# Editing a minibinder against a bacterial DUF718 protein

The starting design was a 64-residue minibinder with two helices and three strands, and it sat against the sheet of a bacterial DUF718 domain-containing protein.

Target: MPKFSNVVRCQVKPDAHEAFMAAFDDGPSYPGLQSQFVIKTGEHTYCSCGIWESEEALVAARPQMIGFLDTIRGLLVELSPELGLTDPVSGTVIYEEGLS

Starting design: EYYLKSFKEKYKGKRALIIEERNKYTVRITLIVIDGDDVEIKTITYPKDSDKNYKEIFEYFVNQ

Here is the predicted structure of the unmutated complex.
């Protein structure tokens, strides 16, 4: 099974940065999630990345991931009417370097 | 193989990820490169039937 990744961009409210990062530090562990990291990409913007052993593993975790998102919705700023609170990109991993 | 070596050399010491999303009519390839707090995200999208291969995709990203 090829590895699968989900990459999510979002923006946090001005006073929510500490709570946002704390939620990820205390966040759930999912079967098949091999690595996860969160990068601050700007003054209020973040990019999170998860590497999963397979797409099936990510799909199986989706209800728990939605539950996690529900706990942090109040910390986020709407990106646009089309996107809502998050801008996700996902796909099959065809290359990775340095993500361990 | 040789194009992969060039790509690895360009991004040596950085975190890099290339993901492929196959949609109904298109393929989207996204490169994410992380160097400390610097994140570069680049995307190429092409029609599913274009037969674009990984050599062309890796060379595109190397030549940026």
């Amino acid at each position: 099974m090829p590895k699968f990744s989900n990459v999510v961009r979002c923006q946090v409210k001005p006073d929510a940065h500490e709570a946002f990062m704390a939620a990820f530090d205390d966040g759930p562990s999912y079967p098949g999630l091999q690595s996860q990291f969160v990068i601050k990409t700007g003054e209020h913007t973040y990019c999170s990345c998860g590497i999963w052993e397979s797409e099936e593993a990510l799909v199986a975790a989706r209800p728990q991931m939605i539950g996690f998102l529900d706990t942090i919705r109040g910390l986020l700023v709407e990106l646009s009417p089309e996107l809502g609170l998050t801008d996700p990109v996902s796909g099959t991993v065809i290359y990775e370097e340095g993500l361990s | 193989e040789y194009y992969l070596k060039s790509f690895k050399e360009k991004y040596k010491g950085k975190r890099a990820l290339i993901i492929e999303e196959r949609n109904k009519y298109t393929v989207r390839i996204t490169l994410i490169v992380i160097d400390g707090d610097d994140v570069e995200i680049k995307t190429i999208t092409y029609p599913k039937d274009s037969d674009k291969n990984y050599k062309e995709i890796f060379e595109y990203f190397v030549n940026q």

The binder's first strand ran alongside the target's last, making backbone hydrogen bonds with target Thr92, Ile94, Tyr95 and Glu97. From the binder's helices, Leu4, Phe7, Lys8 and Phe58 gathered around target Tyr95, while its other strands reached target Arg9, Phe37, Ile39 and Thr41.

Every structure and outcome here came from computer prediction, and none was measured in an experiment. Each mutant was built on the best design up to that point, the working design, and compared with it. Edited residues always belong to the binder.

## The loop near target Lys40

We begin with Asp37 to Asn, in a loop where the aspartate just brushed target Lys40. This mutant was a better predicted binder and became the working design. The asparagine lay lightly against target Ile39, Lys40 and Thr41. Elsewhere, binder Ile19 gained contact with target Thr92, and binder Ile29 loosened from target Ile94. Such small shifts did not clearly explain the gain.

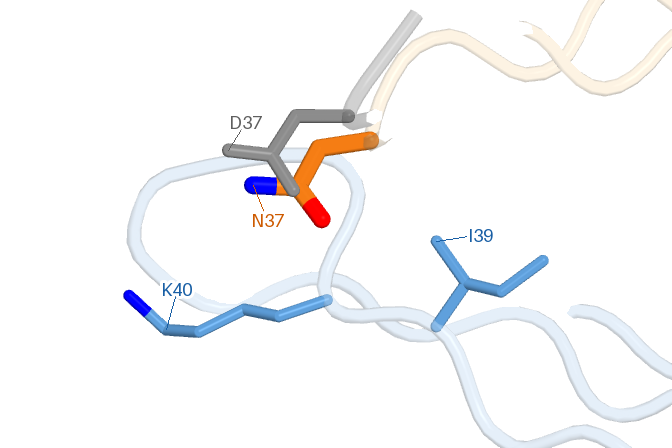
Asp37 to Asn beside target Ile39 and Lys40, with the old side chain in gray, the new one in orange and target residues in blue. Throughout, dashed lines are the polar contacts of just the one model drawn; the text goes by what most predictions agree on, which may be fewer bonds.

## The paired strands and the helices beside them

The next mutant combined Phe7 to Tyr, Arg15 to Ile, Ala16 to His and Ile19 to His. Phe7 had rested on target Tyr95, and Arg15 on target Phe37, Gly98 and Leu99. Ala16 had bonded through its backbone to target Glu97, and Ile19 had covered target Val89 through Val93. Predicted binding was greatly reduced, and the model could not place the binder reliably. A polar histidine may have suited the largely nonpolar patch under position 19 poorly, but any of the edits could have contributed.

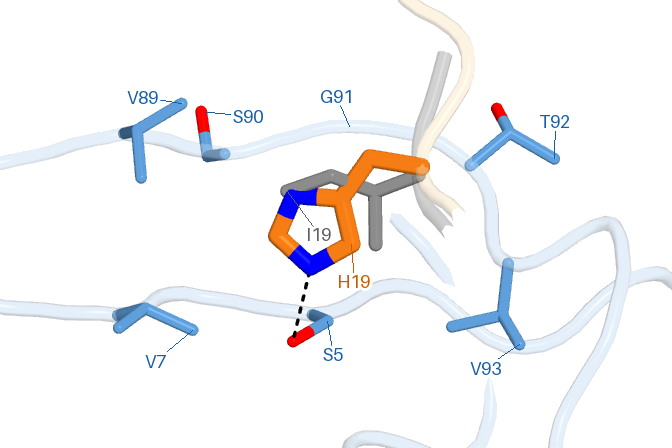
Ile19 to His, with target Ser5, Val7 and Val89 through Val93.

Phe58 to Met replaced a ring in the second helix that leaned on target Tyr95. The edit was predicted to be harmless, though no improvement, and was not kept. Methionine held no lasting contact with the target, which suggested that this ring's contact was dispensable.

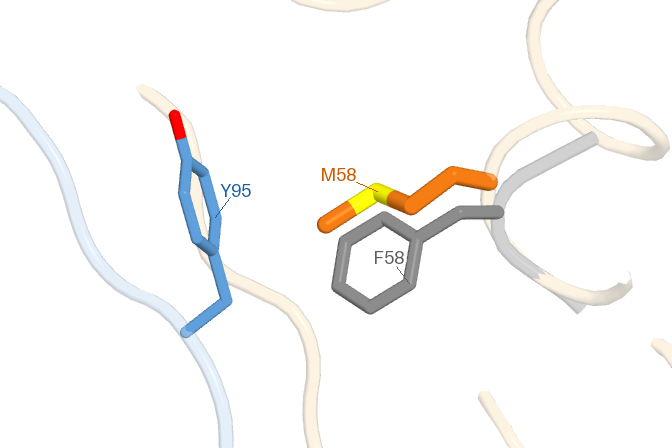
Phe58 to Met near target Tyr95.

Then came Ala16 to Arg, Glu20 to Thr, Glu21 to Leu and Thr30 to Met. Ala16 and Glu20 had made backbone bonds to target Glu97 and Thr92, respectively, with Glu20 also touching target Ile94. Glu21 had grazed target Ser90 and Gly91, and Thr30 had met target Val89. The mutant came out far behind in the prediction. With no trustworthy bound structure, the loss could not be traced to any one edit.

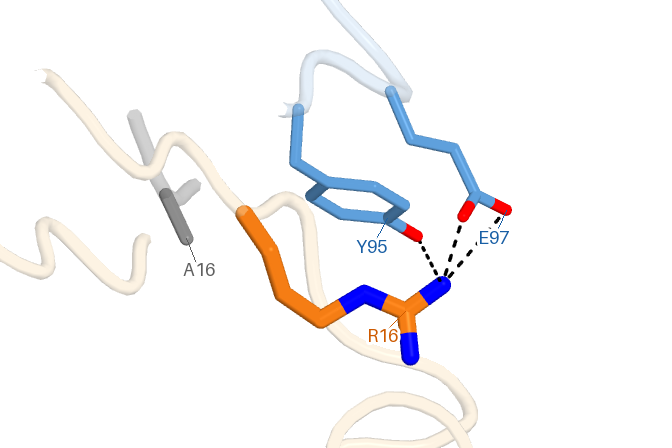
Ala16 to Arg beside target Tyr95 and Glu97.

Another mutant joined Lys5 to Glu, Lys8 to Gln, Ile19 to Leu and Ile41 to Leu. Lys5 had made no stable target contact, Lys8 had lain against target Tyr95, Ile19 had spanned target Val89 through Val93, and Ile41 had touched target Arg9. This combination was expected to be a stronger binder, and all four edits were carried forward.

Gln8 now hydrogen-bonded to Tyr95. Leu19 reached target Ser5, keeping Ser90, Gly91 and Val93 but giving up Val89 and Thr92. Leu41 stayed on Arg9, and Glu5 remained clear of the target. The new bond and the leucine's different reach were both plausible contributors, though neither was tested alone.

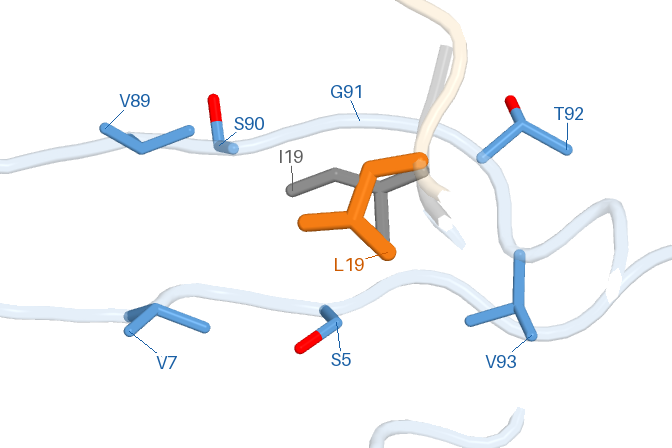
Ile19 to Leu, with target Ser5, Val7 and Val89 through Val93.

Ala16 to Leu enlarged a residue that had engaged target Glu97 only through its backbone. Predicted binding was improved, and this became the working design. Leucine preserved the backbone bond and added side-chain contact with target Tyr95 and Glu97, probably covering surface that alanine was too short to reach.

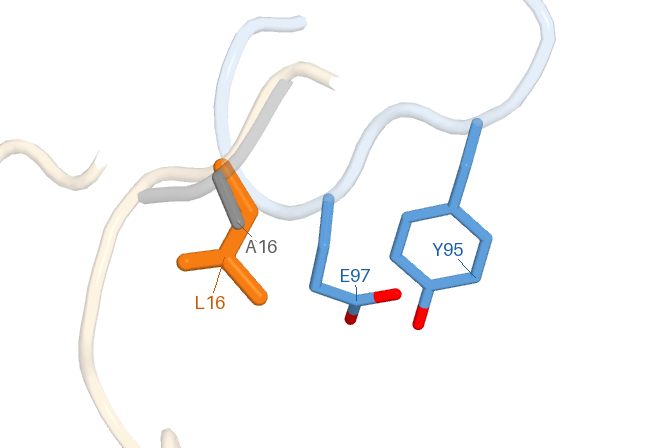
Ala16 to Leu beside target Tyr95 and Glu97.

Glu21 to Arg reversed the charge of a residue that skimmed target Ser90. Predicted binding was essentially unchanged, so the glutamate stayed. Arginine made the same faint contact, and charge seemed to matter little at this edge.

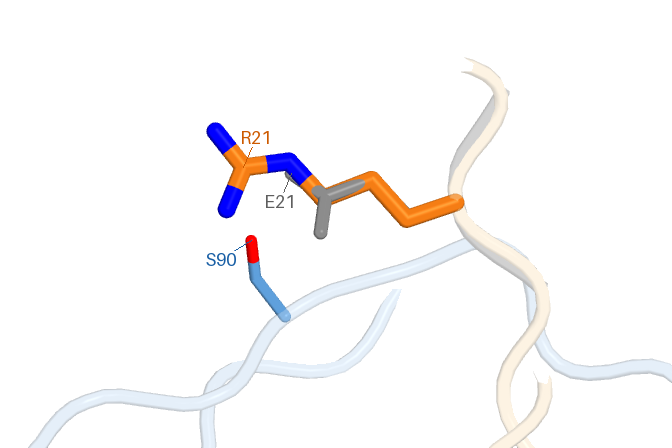
Glu21 to Arg near target Ser90.

## The patch at target Ile51 and the periphery

Glu21 to Arg returned alongside Leu17 to Ile and Thr26 to Ile. Leu17 had nestled against target Ile51, Val93 and Leu99, while Glu21 had only grazed target Ser90 and Thr26 had no regular partner. The result was a poorer predicted binder, and it was set aside.

Arg21 hydrogen-bonded to Ser90 and touched target Gly91, and Ile26 found no partner. Ile17 kept Val93 and Leu99 but lost Ile51. Isoleucine branches closer to the backbone than leucine, so shortened reach was a possible cause, although the edits came together.

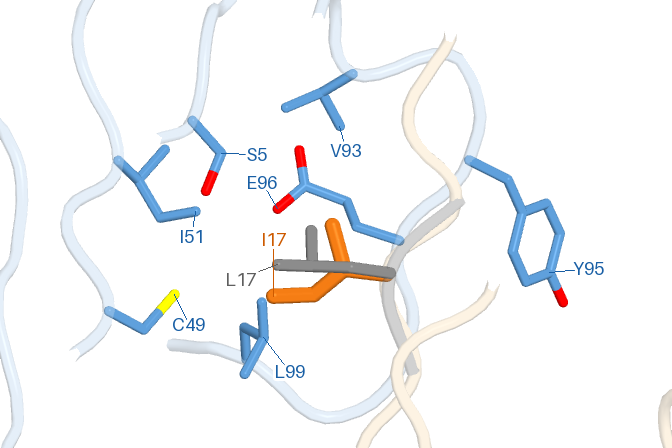
Leu17 to Ile among target residues including Ile51, Val93 and Leu99.

Tyr25 to Glu changed a loop residue with no persistent target contact. The mutant came out level in the prediction and was not adopted. The glutamate also stayed off the target, which likely explained the indifference.

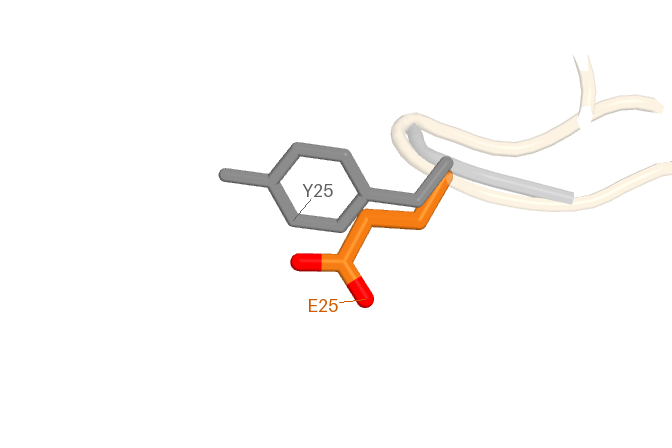
Tyr25 to Glu, with no target residue close enough to be drawn.

Leu17 to Ile was next combined with Tyr54 to Leu and Lys55 to Glu. Leu17 had contacted target Ile51, Val93 and Leu99, Tyr54 had brushed target Ile94 and Tyr95, and Lys55 had no steady partner. Together the edits were predicted to be harmless, without benefit, and the working design stood. Ile17 again lost Ile51, Leu54 settled onto Ile94, and Glu55 stayed away. A gain at 54 may have offset a loss at 17, or both effects may have been small.

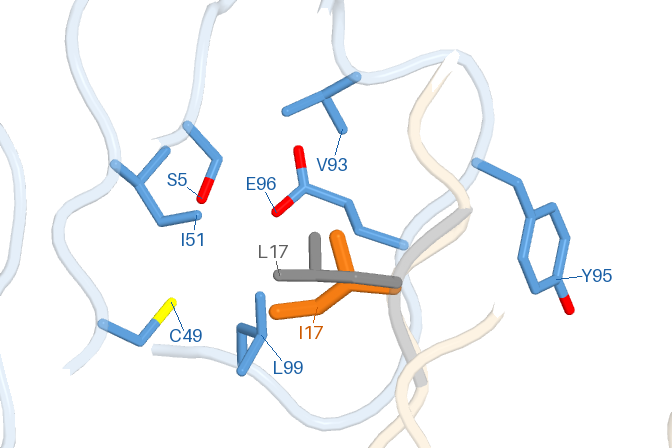
Leu17 to Ile, with target Ile51, Val93, Leu99 and their neighbors.

Leu17 to Tyr came with Glu21 to Asp and Ile29 to Glu. Leu17 had occupied the same nonpolar patch, while Glu21 and Ile29 had lightly touched target Ser90 and Ile94, respectively. This mutant was expected to be a weaker binder and was dropped. Tyr17 met target Ile51 and Glu96 but left Val93 and Leu99, and the other two positions kept only glancing contacts. The ring may have fitted poorly, though a charge beside nonpolar Ile94 could also have been costly.

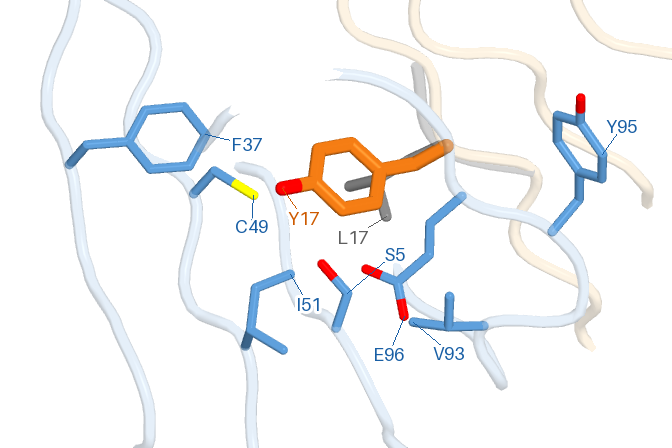
Leu17 to Tyr among target residues including Ile51, Val93 and Glu96.

## Around target Ile94 and Tyr95

Phe7 to Ser removed a ring in the first helix that rested against target Tyr95. The edit was predicted to be very harmful. Serine made no lasting target contact, binder Gln8 lost its hydrogen bond to Tyr95, and binder Leu41 lost a contact with target Val89. The phenyl ring probably both covered the tyrosine and helped position its own helix.

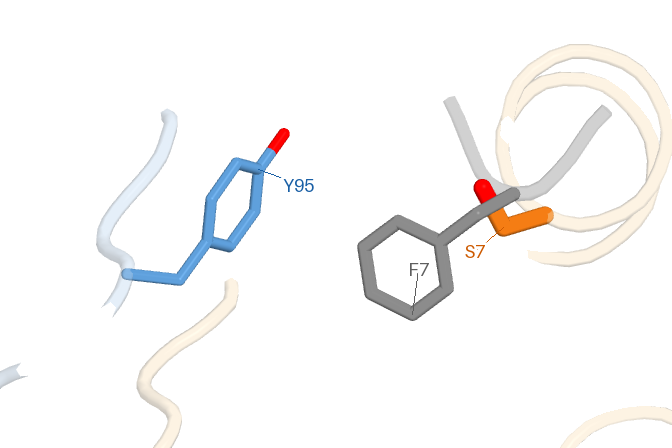
Phe7 to Ser near target Tyr95.

Phe7 to His offered target Tyr95 a smaller, more polar ring in place of the same phenylalanine. It came out far behind in the prediction, and Phe7 was retained. Histidine did not hold the contact, and binder Gln8 and Phe58 both parted from Tyr95, although binder Arg15 gained a hydrogen bond to the backbone of target Gly98. Apparently the position needed nonpolar bulk, which a ring alone did not guarantee.

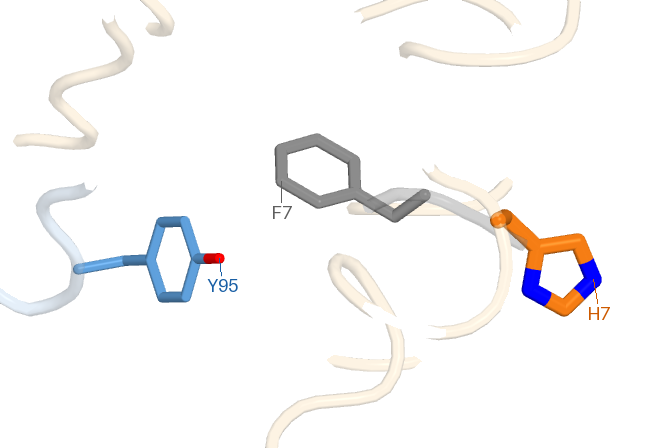
Phe7 to His near target Tyr95.

Tyr54 to Leu appeared again, with Ile44 to Leu and Thr45 to Ile. Tyr54 had been in only marginal contact with target Ile94 and Tyr95, and the other two had no stable target contacts. This was a better predicted binder, and it became the working design.

Leu54 sat against Ile94, a natural pairing of aliphatic side chains, and binder Asn37 drew closer to target Ile39. Leu44 and Ile45 remained off the target but could have acted through the binder's fold, so Leu54 could not take sole credit.

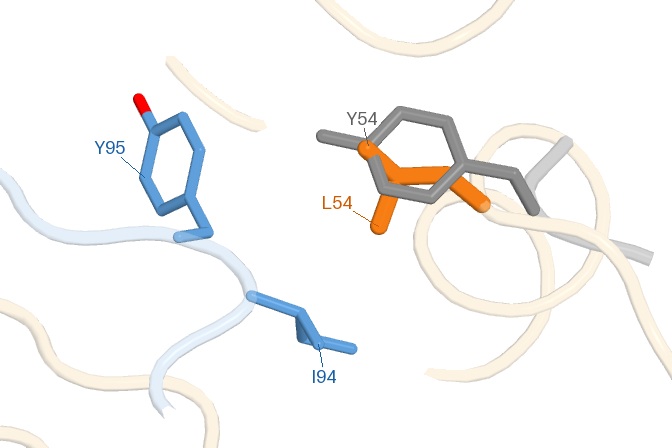
Tyr54 to Leu beside target Ile94 and Tyr95.

## The face of the target sheet

The following mutant carried Leu16 to Asn, Leu19 to Val and Thr30 to Ile. Leu16 had lain against target Tyr95 and Glu97, Leu19 against target Ser5, Ser90, Gly91 and Val93, and Thr30 against target Val89. Predicted binding was sharply reduced, and the edits were discarded.

Asn16 kept only the backbone bond to Glu97, Val19 kept only Ser5 and Gly91, and Ile30 still met Val89. Binder Glu21 gained contacts with Val89 and Ser90, including a hydrogen bond, while binder Asn37 and Val39 slipped from target Ile39 and Cys47, respectively. Thinner nonpolar packing at 16 and 19 was a likely cause, though their shares could not be separated.

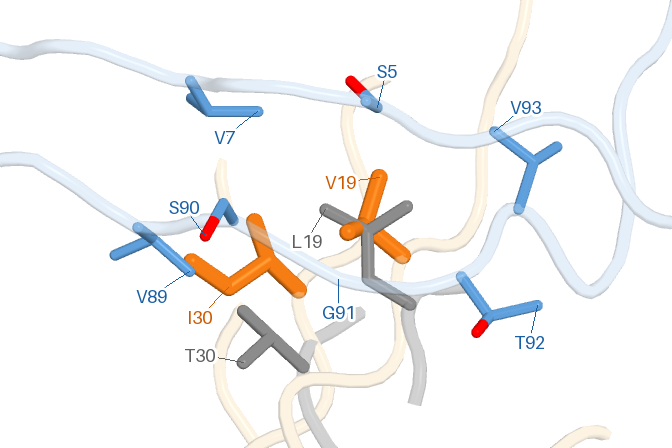
Leu19 to Val and Thr30 to Ile, with target Ser5, Val7 and Val89 through Val93.

Leu19 to Gly removed the side chain lying over target Ser5, Ser90, Gly91 and Val93. The mutant was expected to be a much weaker binder, and no dependable bound arrangement emerged. Glycine presumably left a gap at the interface, and its flexibility may also have unsettled the pairing strand.

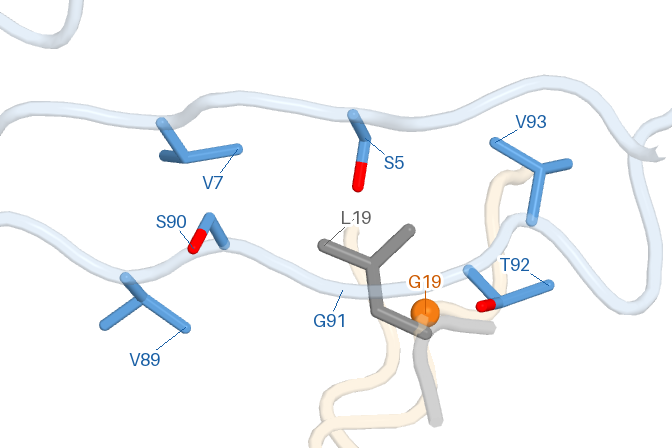
Leu19 to Gly, with target Ser5, Val7 and Val89 through Val93.

## What the target asks of a binder

The best design overall carried Glu5, Gln8, Leu16, Leu19, Asn37, Leu41, Leu44, Ile45 and Leu54. It was a far better predicted binder than the start, with a confidently modelled interface.

Final design: EYYLESFQEKYKGKRLLILEERNKYTVRITLIVIDGNDVELKTLIYPKDSDKNLKEIFEYFVNQ

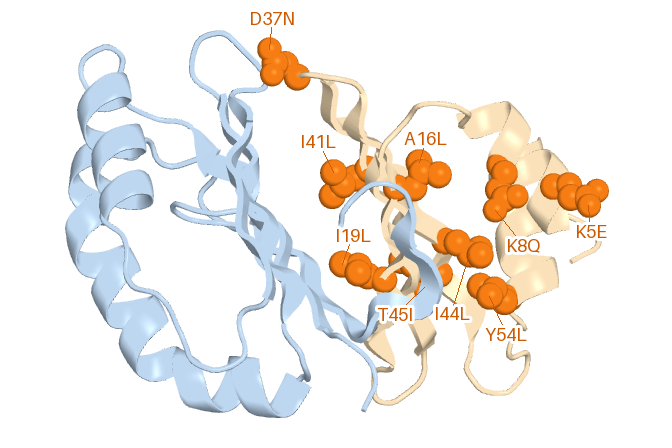
The whole final complex, with the target in pale blue, the binder in pale orange and side chains that differ from the start as orange spheres.

The predictions favored a binder strand paired with target Thr92 through Glu97 and lined with sizeable aliphatic side chains. That meant leucine at 16 against target Tyr95 and Glu97, leucine at 17 against target Ile51, Val93 and Leu99, and leucine at 19 over target Ser5, Gly91 and Val93. They also favored a large nonpolar ring, Phe7, against target Tyr95, and Asn over Asp at 37. Gln8 bonding to Tyr95 and Leu54 meeting target Ile94 belonged to favored combinations, but were never isolated.

The clearest things to avoid, by these predictions, were serine or histidine at 7 and glycine at 19. Polar residues at 16, histidine or valine at 19, and tyrosine at 17 were suspect, having appeared only in combinations that fell behind. Positions 21, 25 and 58 tolerated the single edits tried, so this target's computed preferences centered on the paired strand and the packing around its Tyr95.